Q: What surface of the target does this binder cover?

A: The target is a DUF6968 domain-containing protein from Xanthobacter. The binder, a nanobody, covers an exposed strand edge, a neighbouring helical face that is largely nonpolar, and a loop leading into another helical stretch. All structures and binding effects here are predicted by computation, not measured.

Q: Here are the sequences, each numbered sequentially, without an antibody numbering scheme.

Target: MVILTHTLFIRGESGDTPVEIRLYQPEHLVEDIGESWGCRFEIDWPDETKSMVIHGVDALQALILSMMCVGVHLYVSEYHDDGVLYAPGREGGYGFPVTPNLRDLLVGRDKELF

Starting nanobody: QLQLVESGGGLVQAGGSMRLSCAASGSVENQVMGWHRQAPGKQRELVAAIFGGGTAYDDSVKGRFTISRDNTKNTVYLQMNSLKVEDTAVYYCARKQSSGGKLYGYWGQGTQVTVSS

Co-folded model of the target and the binder:
């Protein structure tokens, strides 16, 4: 079910706290209104696990949109705003895209890649 | 300036349904639009979003809530089914936009949803 695990860190006075990100295999969903594909992601923030299901018209779209949604959650987090969220070995950026209308948020290598 | 006006809230019994509407003064097409809620004493949380060709749902509402939009009416909807007392909150419509590397949100004034047991 989990197809990718990616770990970021939050800098702290007593040491860094890991933030695990999990992406799940897209699944075909059949509901009363119609069919779609769902892709779950989870982010283990220190005080809660954020979990959402992203719907798309096919598995590829659901997966791509899920990655963008992860990116948005990272960039709007208080930890990003405070400058304490980081990916090991990178100077800025987290390896996730954002939705196109929010591309402005990207920093570091994310600006070059996405 | 963009304005967002929520409507459709009120009192409903647990297990019931309710539809919220968010009328926007501008286009909702190709925008990141969402519904957030804030229960007393809690932080505002995202419950559903619509963007591009997809939608997103928090696990607490998945399978019960549906976000949709009508681009011709510049309106975003939240259909809420199988309501629980825990869904009691002020519900806010939002449009998210970035400029100069910062996120900005346009918010409505909110509409109260109260679910009684």
């Amino acid at each position: 079910m989990v197809i990718l695990t990616h770990t970021l860190f939050i800098r702290g006075e007593s040491g860094d706290t890991p933030v695990e990100i999990r992406l799940y295999q897209p699944e075909h969903l059949v509901e009363d209104i119609g069919e779609s594909w769902g892709c779950r992601f989870e982010i283990d923030w220190p005080d809660e696990t954020k979990s959402m299901v992203i719907h798309g018209v096919d598995a590829l779209q659901a997966l791509i949109l899920s990655m963008m949604c992860v990116g948005v959650h990272l960039y709007v987090s208080e930890y990003h705003d405070d400058g304490v969220l980081y990916a090991p070995g990178r100077e800025g950026g987290y390896g996730f895209p954002v939705t196109p209308n929010l591309r402005d948020l990207l920093v570091g290598r994310d600006k070059e890649l996405f | 300036q963009l304005q967002l006006v929520e409507s459709g809230g009120g009192l409903v019994q647990a297990g019931g349904s309710m539809r919220l509407s968010c009328a926007a003064s501008g286009s909702v097409e190709n925008q990141v639009m969402g519904w957030h809620r804030q229960a007393p004493g809690k932080q505002r949380e995202l419950v559903a979003a619509i963007f591009g060709g997809g939608t997103a749902y928090d696990d607490s509402v998945k399978g019960r809530f549906t976000i949709s939009r009508d681009n011709t009416k510049n309106t975003v909807y939240l259909q809420m089914n199988s309501l629980k007392v825990e869904d009691t909150a002020v519900y806010y419509c939002a449009r998210k936009q970035s400029s100069g590397g910062k996120l900005y949100g346009y918010w409505g004034q909110g509409t109260q949803v109260t679910v009684s047991s």

Each trial edits the template, meaning the best design so far. What does S98V do in the binder's CDR3?

A: It gives a predicted loss, so the template stays. Binder Ser98 hydrogen-bonds to the backbone of target Asn101 and rests against target Leu102 and Leu105. Valine has no hydroxyl for that bond, which may matter, but the variant cannot be placed reliably on the target, so its contacts are unknown.

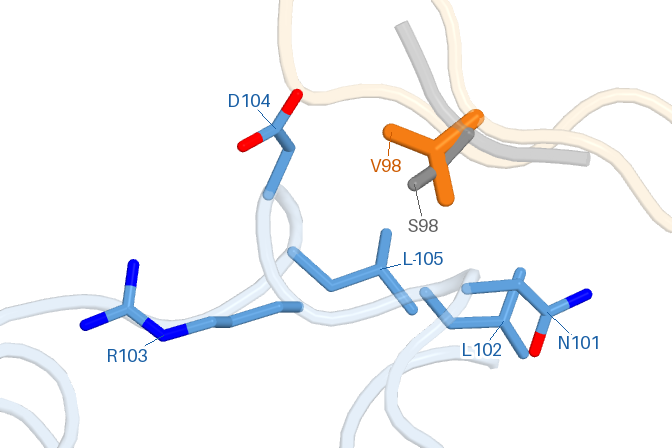
S98V is shown near target Asn101, Leu102 and Leu105, with the old side chain gray, the new one orange and target residues blue. Throughout, dashed lines are the polar contacts of just the one model drawn; only those that persist from model to model count as bonds in the text.

Q: What about V32F in CDR1?

A: Predicted affinity rises sharply, and the edit enters the template. Binder Val32 only grazes target Thr99 and Asn101, whereas Phe32 packs against target Val72 and Thr99. The larger ring probably fills space that valine leaves empty. Elsewhere, binder Leu46 gains a backbone hydrogen bond to target Lys50, and binder Leu103 loses its packing with target Leu102.

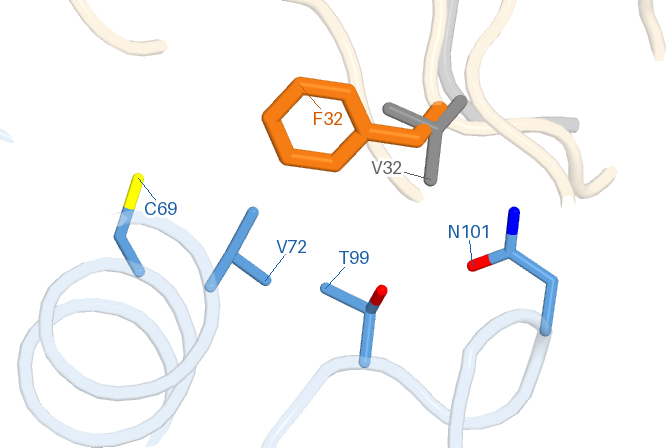
V32F is shown with target Cys69, Val72, Thr99 and Asn101.

Q: How does A56L+S98V fare?

A: It is far inferior by the score and is dropped. In the template, CDR2 Ala56 lightly touches the target strand from Met52 to Ile54, while Ser98 lies by target Leu102 and Leu105. No dependable binding arrangement emerges for the variant, so contacts cannot explain the loss or divide it between the edits.

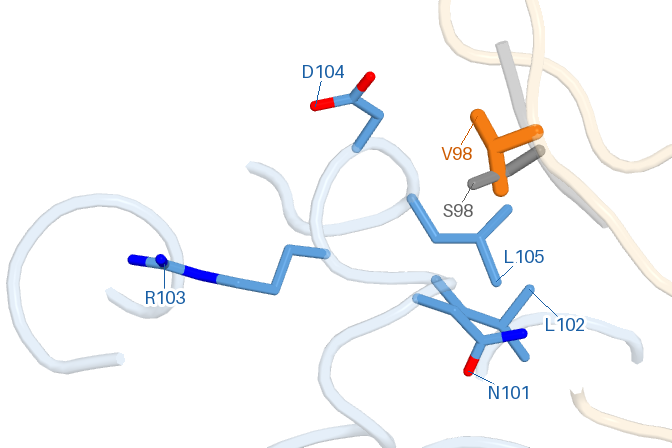
The S98V edit of the pair is shown with target residues Asn101 to Leu105.

Q: And D58A in CDR2?

A: It is expected to hurt badly, so Asp58 stays. This binder aspartate forms a salt bridge with target Lys50, while alanine merely brushes target Ser51 and Met52. Backbone hydrogen bonds from binder Leu46 to target Lys50 and from binder Asp59 to target Ser51 also disappear. The charge pair seems to hold this end of the interface against the strand.

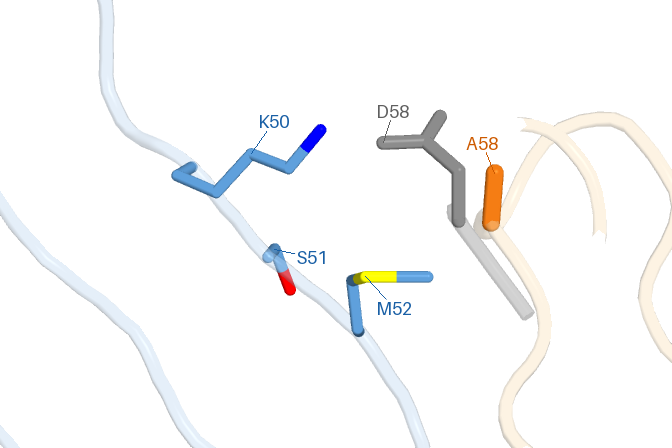
D58A is shown with target Lys50, Ser51 and Met52.

Q: What happens with K96L in CDR3?

A: It brings a predicted gain and is carried forward. Binder residue 96 keeps its backbone hydrogen bond to target Asn101, and leucine adds packing against target Leu102. An uncharged, hydrophobic side chain plausibly suits that nonpolar neighbour better than lysine does.

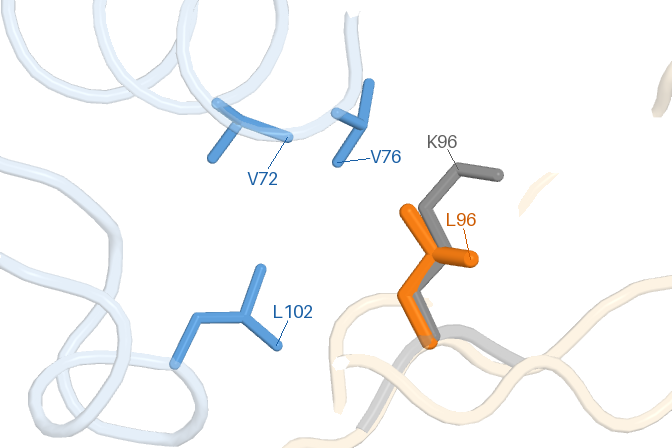
K96L is shown with target Val72, Val76 and Leu102.

Q: How about G53N in CDR2?

A: Predicted affinity falls, and the template keeps glycine. Binder Gly53 skims target Gln61 and Leu65, and asparagine makes similarly faint contact with target His55 and Gln61. Meanwhile, binder Phe51 loses its packing against target Cys69, and binder Lys62 comes near the like charge of target Arg40. Adding a side chain may disturb the loop while offering little in return.

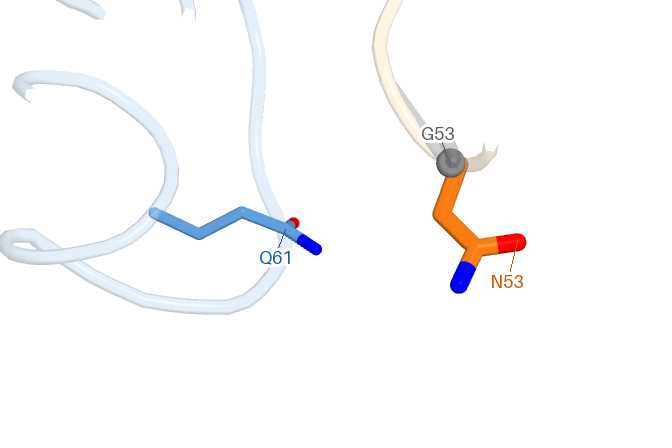
G53N is shown with target Gln61.

Q: What does Q31Y+L103F do?

A: The pair is superior by the score, and both edits join the template. In CDR1, Gln31 hardly reaches target Asn101, but Tyr31 lies against it. In CDR3, Phe103 meets target Val76 and Leu105, as leucine does. Binder Phe32 also trades target Thr99 for Cys69, and binder Lys62 approaches target Arg40. The broad rings may cover the surface more fully, though this trial cannot credit either alone.

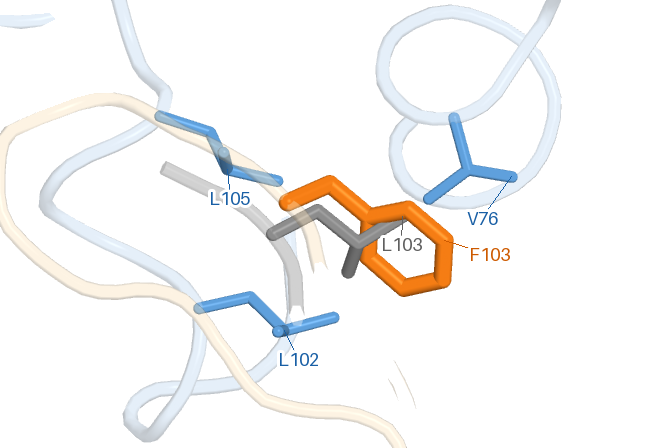
The L103F edit of the pair is shown with target Val76, Leu102 and Leu105.

Q: What is the outcome of S98L?

A: A predicted loss, so serine remains. In this template, binder Ser98 hydrogen-bonds to target Asp104 and packs against target Leu102 and Leu105. Leucine touches all three but cannot form that bond. Binder Gly100 also loses its backbone bond to Asp104, and binder Tyr31 and Leu96 lose their packing. Together with the valine result, this suggests that the site needs a small hydrogen-bonding side chain.

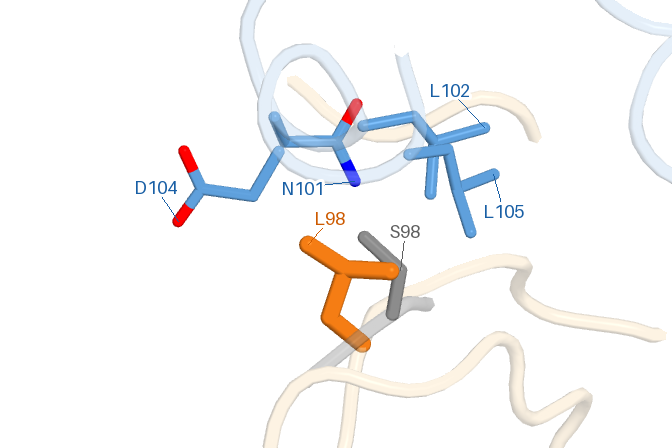
S98L is shown with target Asn101, Leu102, Asp104 and Leu105.

Q: And G54R+Y57A, both in CDR2?

A: Predicted affinity falls steeply, and neither is kept. Binder Gly54 has little contact, while Arg54 lies against target Val57, Gln61 and Leu65 and hydrogen-bonds to Gln61. Binder Ala57 retains the backbone pairing with target Val53 but lacks tyrosine's packing against target His55.

Binder Ala56 gains contact with target Ile54, yet binder Tyr31, Phe51 and Gly52 lose their respective links to target Asn101, Cys69 and Gln61. The new contacts apparently come at the expense of established ones, and either edit could be responsible.

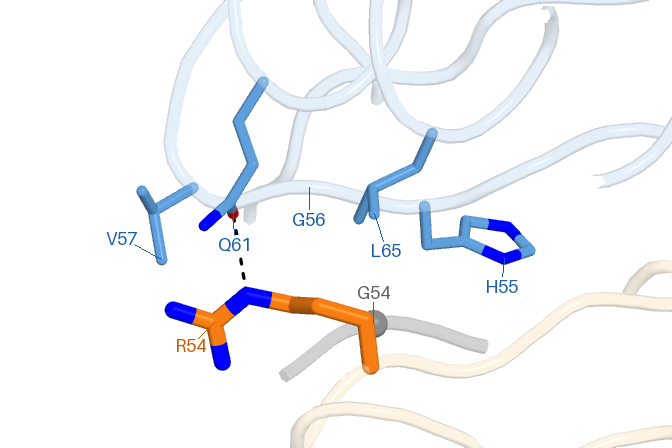
The G54R edit of the pair is shown with target His55, Val57, Gln61 and Leu65.

Q: How does S98L+F103L compare with the template?

A: It gives a large predicted loss and is set aside. Binder Leu98 again lacks the hydrogen bond to target Asp104. Binder Gly100 and Gly101 both lose their backbone bonds to that residue, and binder Tyr31 loses its packing with target Asn101. Binder Leu103 still meets target Val76 and Leu105. Since S98L alone costs less on the same template, phenylalanine appears preferable at 103, perhaps because it covers the same partners more fully.

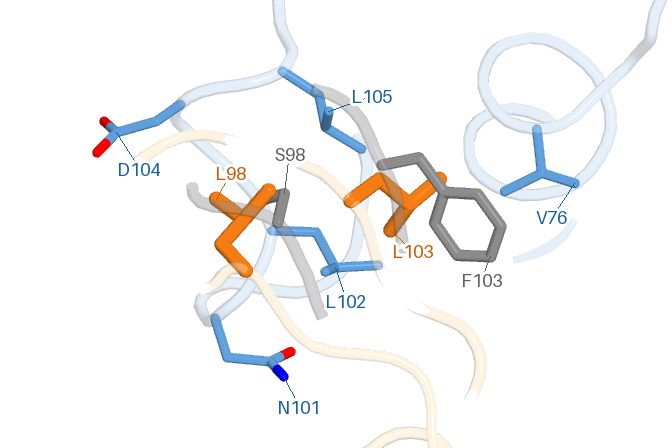
S98L+F103L is shown with target Val76, Leu102, Asp104 and Leu105.

Q: What about T55N in CDR2?

A: Predicted affinity is essentially unchanged, and the template stays. Either binder residue forms a backbone-to-backbone hydrogen bond with target His55, which probably explains why the side chain can vary. Added packing between binder Ala56 and target Ile54 brings no evident benefit.

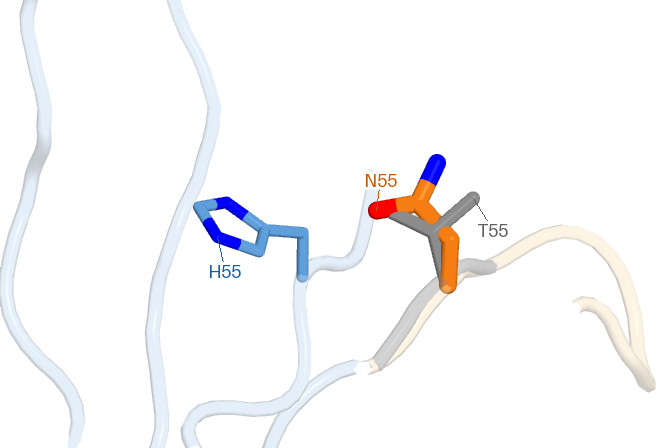
T55N is shown with target His55.

Q: What comes of F32Y+Q97H?

A: The pair is expected to hurt and is not adopted. Binder Phe32 packs against target Cys69 and Val72, while Tyr32 retains only Val72. In CDR3, Gln97 grazes target Asn101 and Leu102, and His97 grazes only Leu102. A hydroxyl may be unwelcome on the nonpolar helical face, but the effect of tyrosine is not isolated.

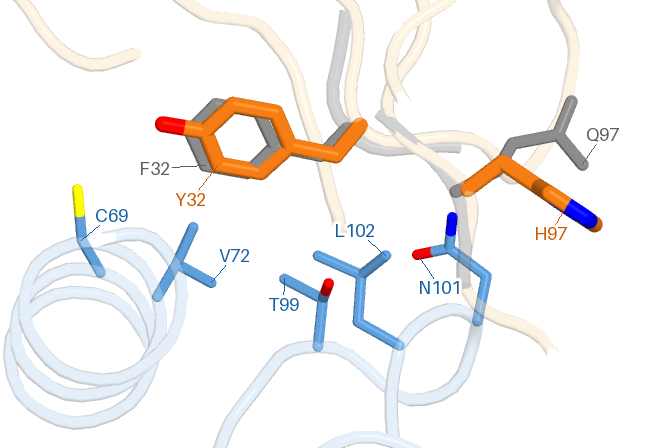
F32Y+Q97H is shown with target Cys69, Val72, Asn101 and Leu102.

Q: And Q97E?

A: It is about level by the score, so Gln97 stays. Binder Glu97 keeps only a glancing contact with target Leu102, consistent with a peripheral position. Binder Lys62 no longer sits near target Arg40, but separating those positive charges yields no clear gain.

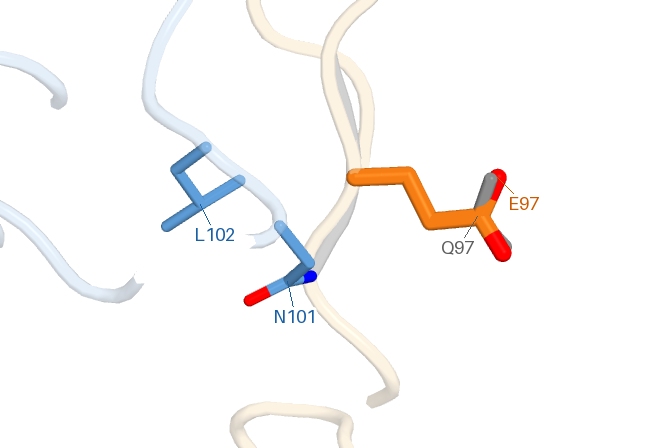
Q97E is shown with target Asn101 and Leu102.

Q: What does L96R do?

A: It is far inferior by the score, and leucine is retained. Binder Arg96 preserves the backbone bond to target Asn101 and the packing against Leu102, and even reaches target Val72. However, both arginine and lysine trail leucine here. The likely cost is partly burying a positive charge among nonpolar side chains, which extra contact does not repay.

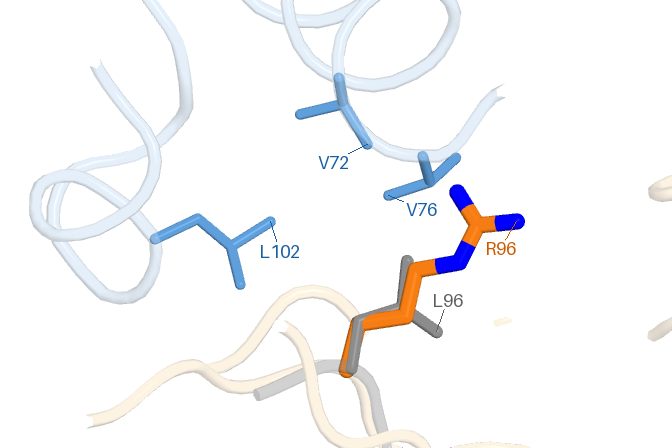
L96R is shown with target Val72, Val76 and Leu102.

Q: How does A56Y+F103W fare?

A: A large predicted loss leaves the template as it is. Binder Tyr56 presses against target Met52 and Ile54, which alanine scarcely touches, and binder Trp103 keeps phenylalanine's partners, target Val76 and Leu105. Binder Phe51 gains target Ile54, but binder Phe32 loses both Cys69 and Val72, and binder Leu46 loses its bond to target Lys50. The added bulk may lever Phe32 off the helix, though which edit does so is unresolved.

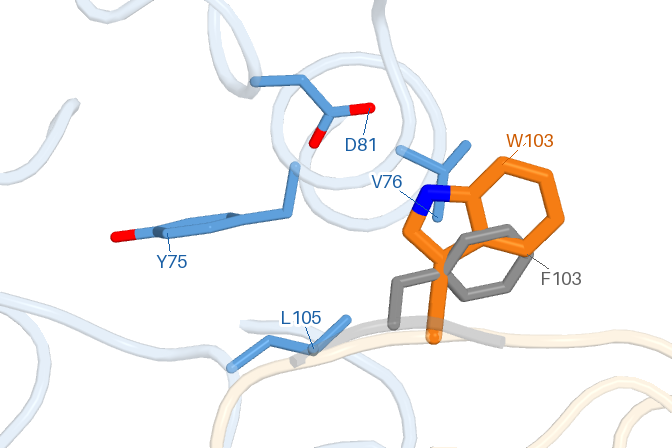
The F103W edit of the pair is shown with target Tyr75, Val76, Asp81 and Leu105.

Q: What about Y57L?

A: It is expected neither to help nor to hurt, and tyrosine stays. Binder Leu57 maintains the backbone pairing with target Val53 while giving up the packing against target His55. That ring contact therefore seems dispensable, and its loss alone is unlikely to explain the G54R+Y57A result.

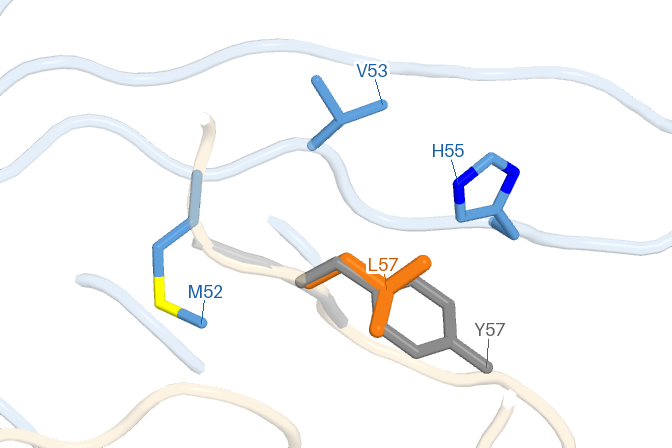
Y57L is shown with target Met52, Val53 and His55.

Q: And S99N in CDR3?

A: Predicted affinity holds about steady, so the edit is not taken up. Binder Ser99 only brushes target Asp104, while Asn99 makes a backbone hydrogen bond to it. The contacts do not explain why that bond brings no gain.

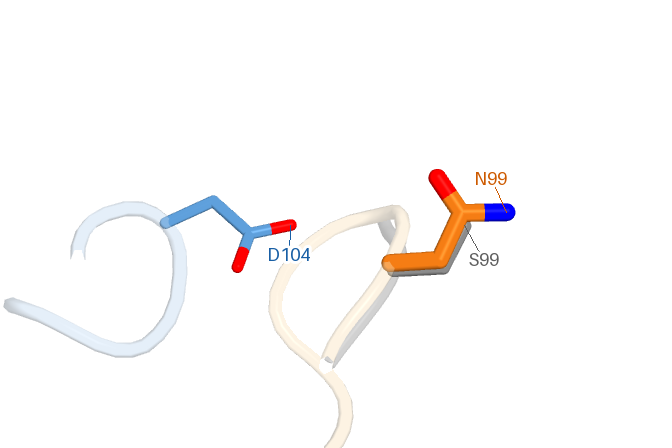
S99N is shown with target Asp104.

Q: Which design ranks best overall?

A: The one carrying Q31Y+V32F+K96L+L103F. It is far superior to the start by the score, and its interface is predicted with confidence.

Final nanobody: QLQLVESGGGLVQAGGSMRLSCAASGSVENYFMGWHRQAPGKQRELVAAIFGGGTAYDDSVKGRFTISRDNTKNTVYLQMNSLKVEDTAVYYCARLQSSGGKFYGYWGQGTQVTVSS

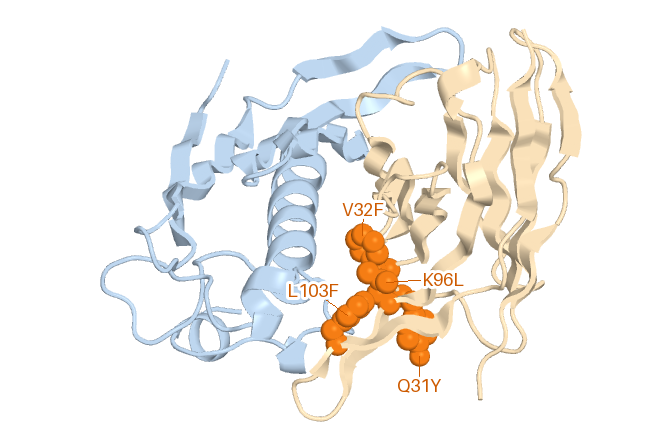
The whole final complex is shown with the target pale blue, the binder pale orange and the side chains that differ from the start as orange spheres.

Q: What does this target want from a binder?

A: On the target's nonpolar surface, the predictions favor hydrophobic binder side chains: Phe32 against Cys69 and Val72, Leu96 against Leu102, and Phe103 against Val76 and Leu105. Binder Phe51 and Tyr31 add packing, although the first is never varied and the second is never tested alone.

They also favor polar anchors on either side. Binder residues 55, 57 and 59 pair their backbones with the target strand, while binder Asp58 and Asp59 form salt bridges with target Lys50 and Arg40, respectively. In CDR3, small, polar Ser98 and the backbones of Gly100 and Gly101 engage target Asp104.

Binder positions 55, 57, 97 and 99 each tolerate the single edit tried there. The predictions disfavor removing the charge at 58, a positive charge at 96, valine or leucine at 98, asparagine at 53, and enlarging 56 and 103 together.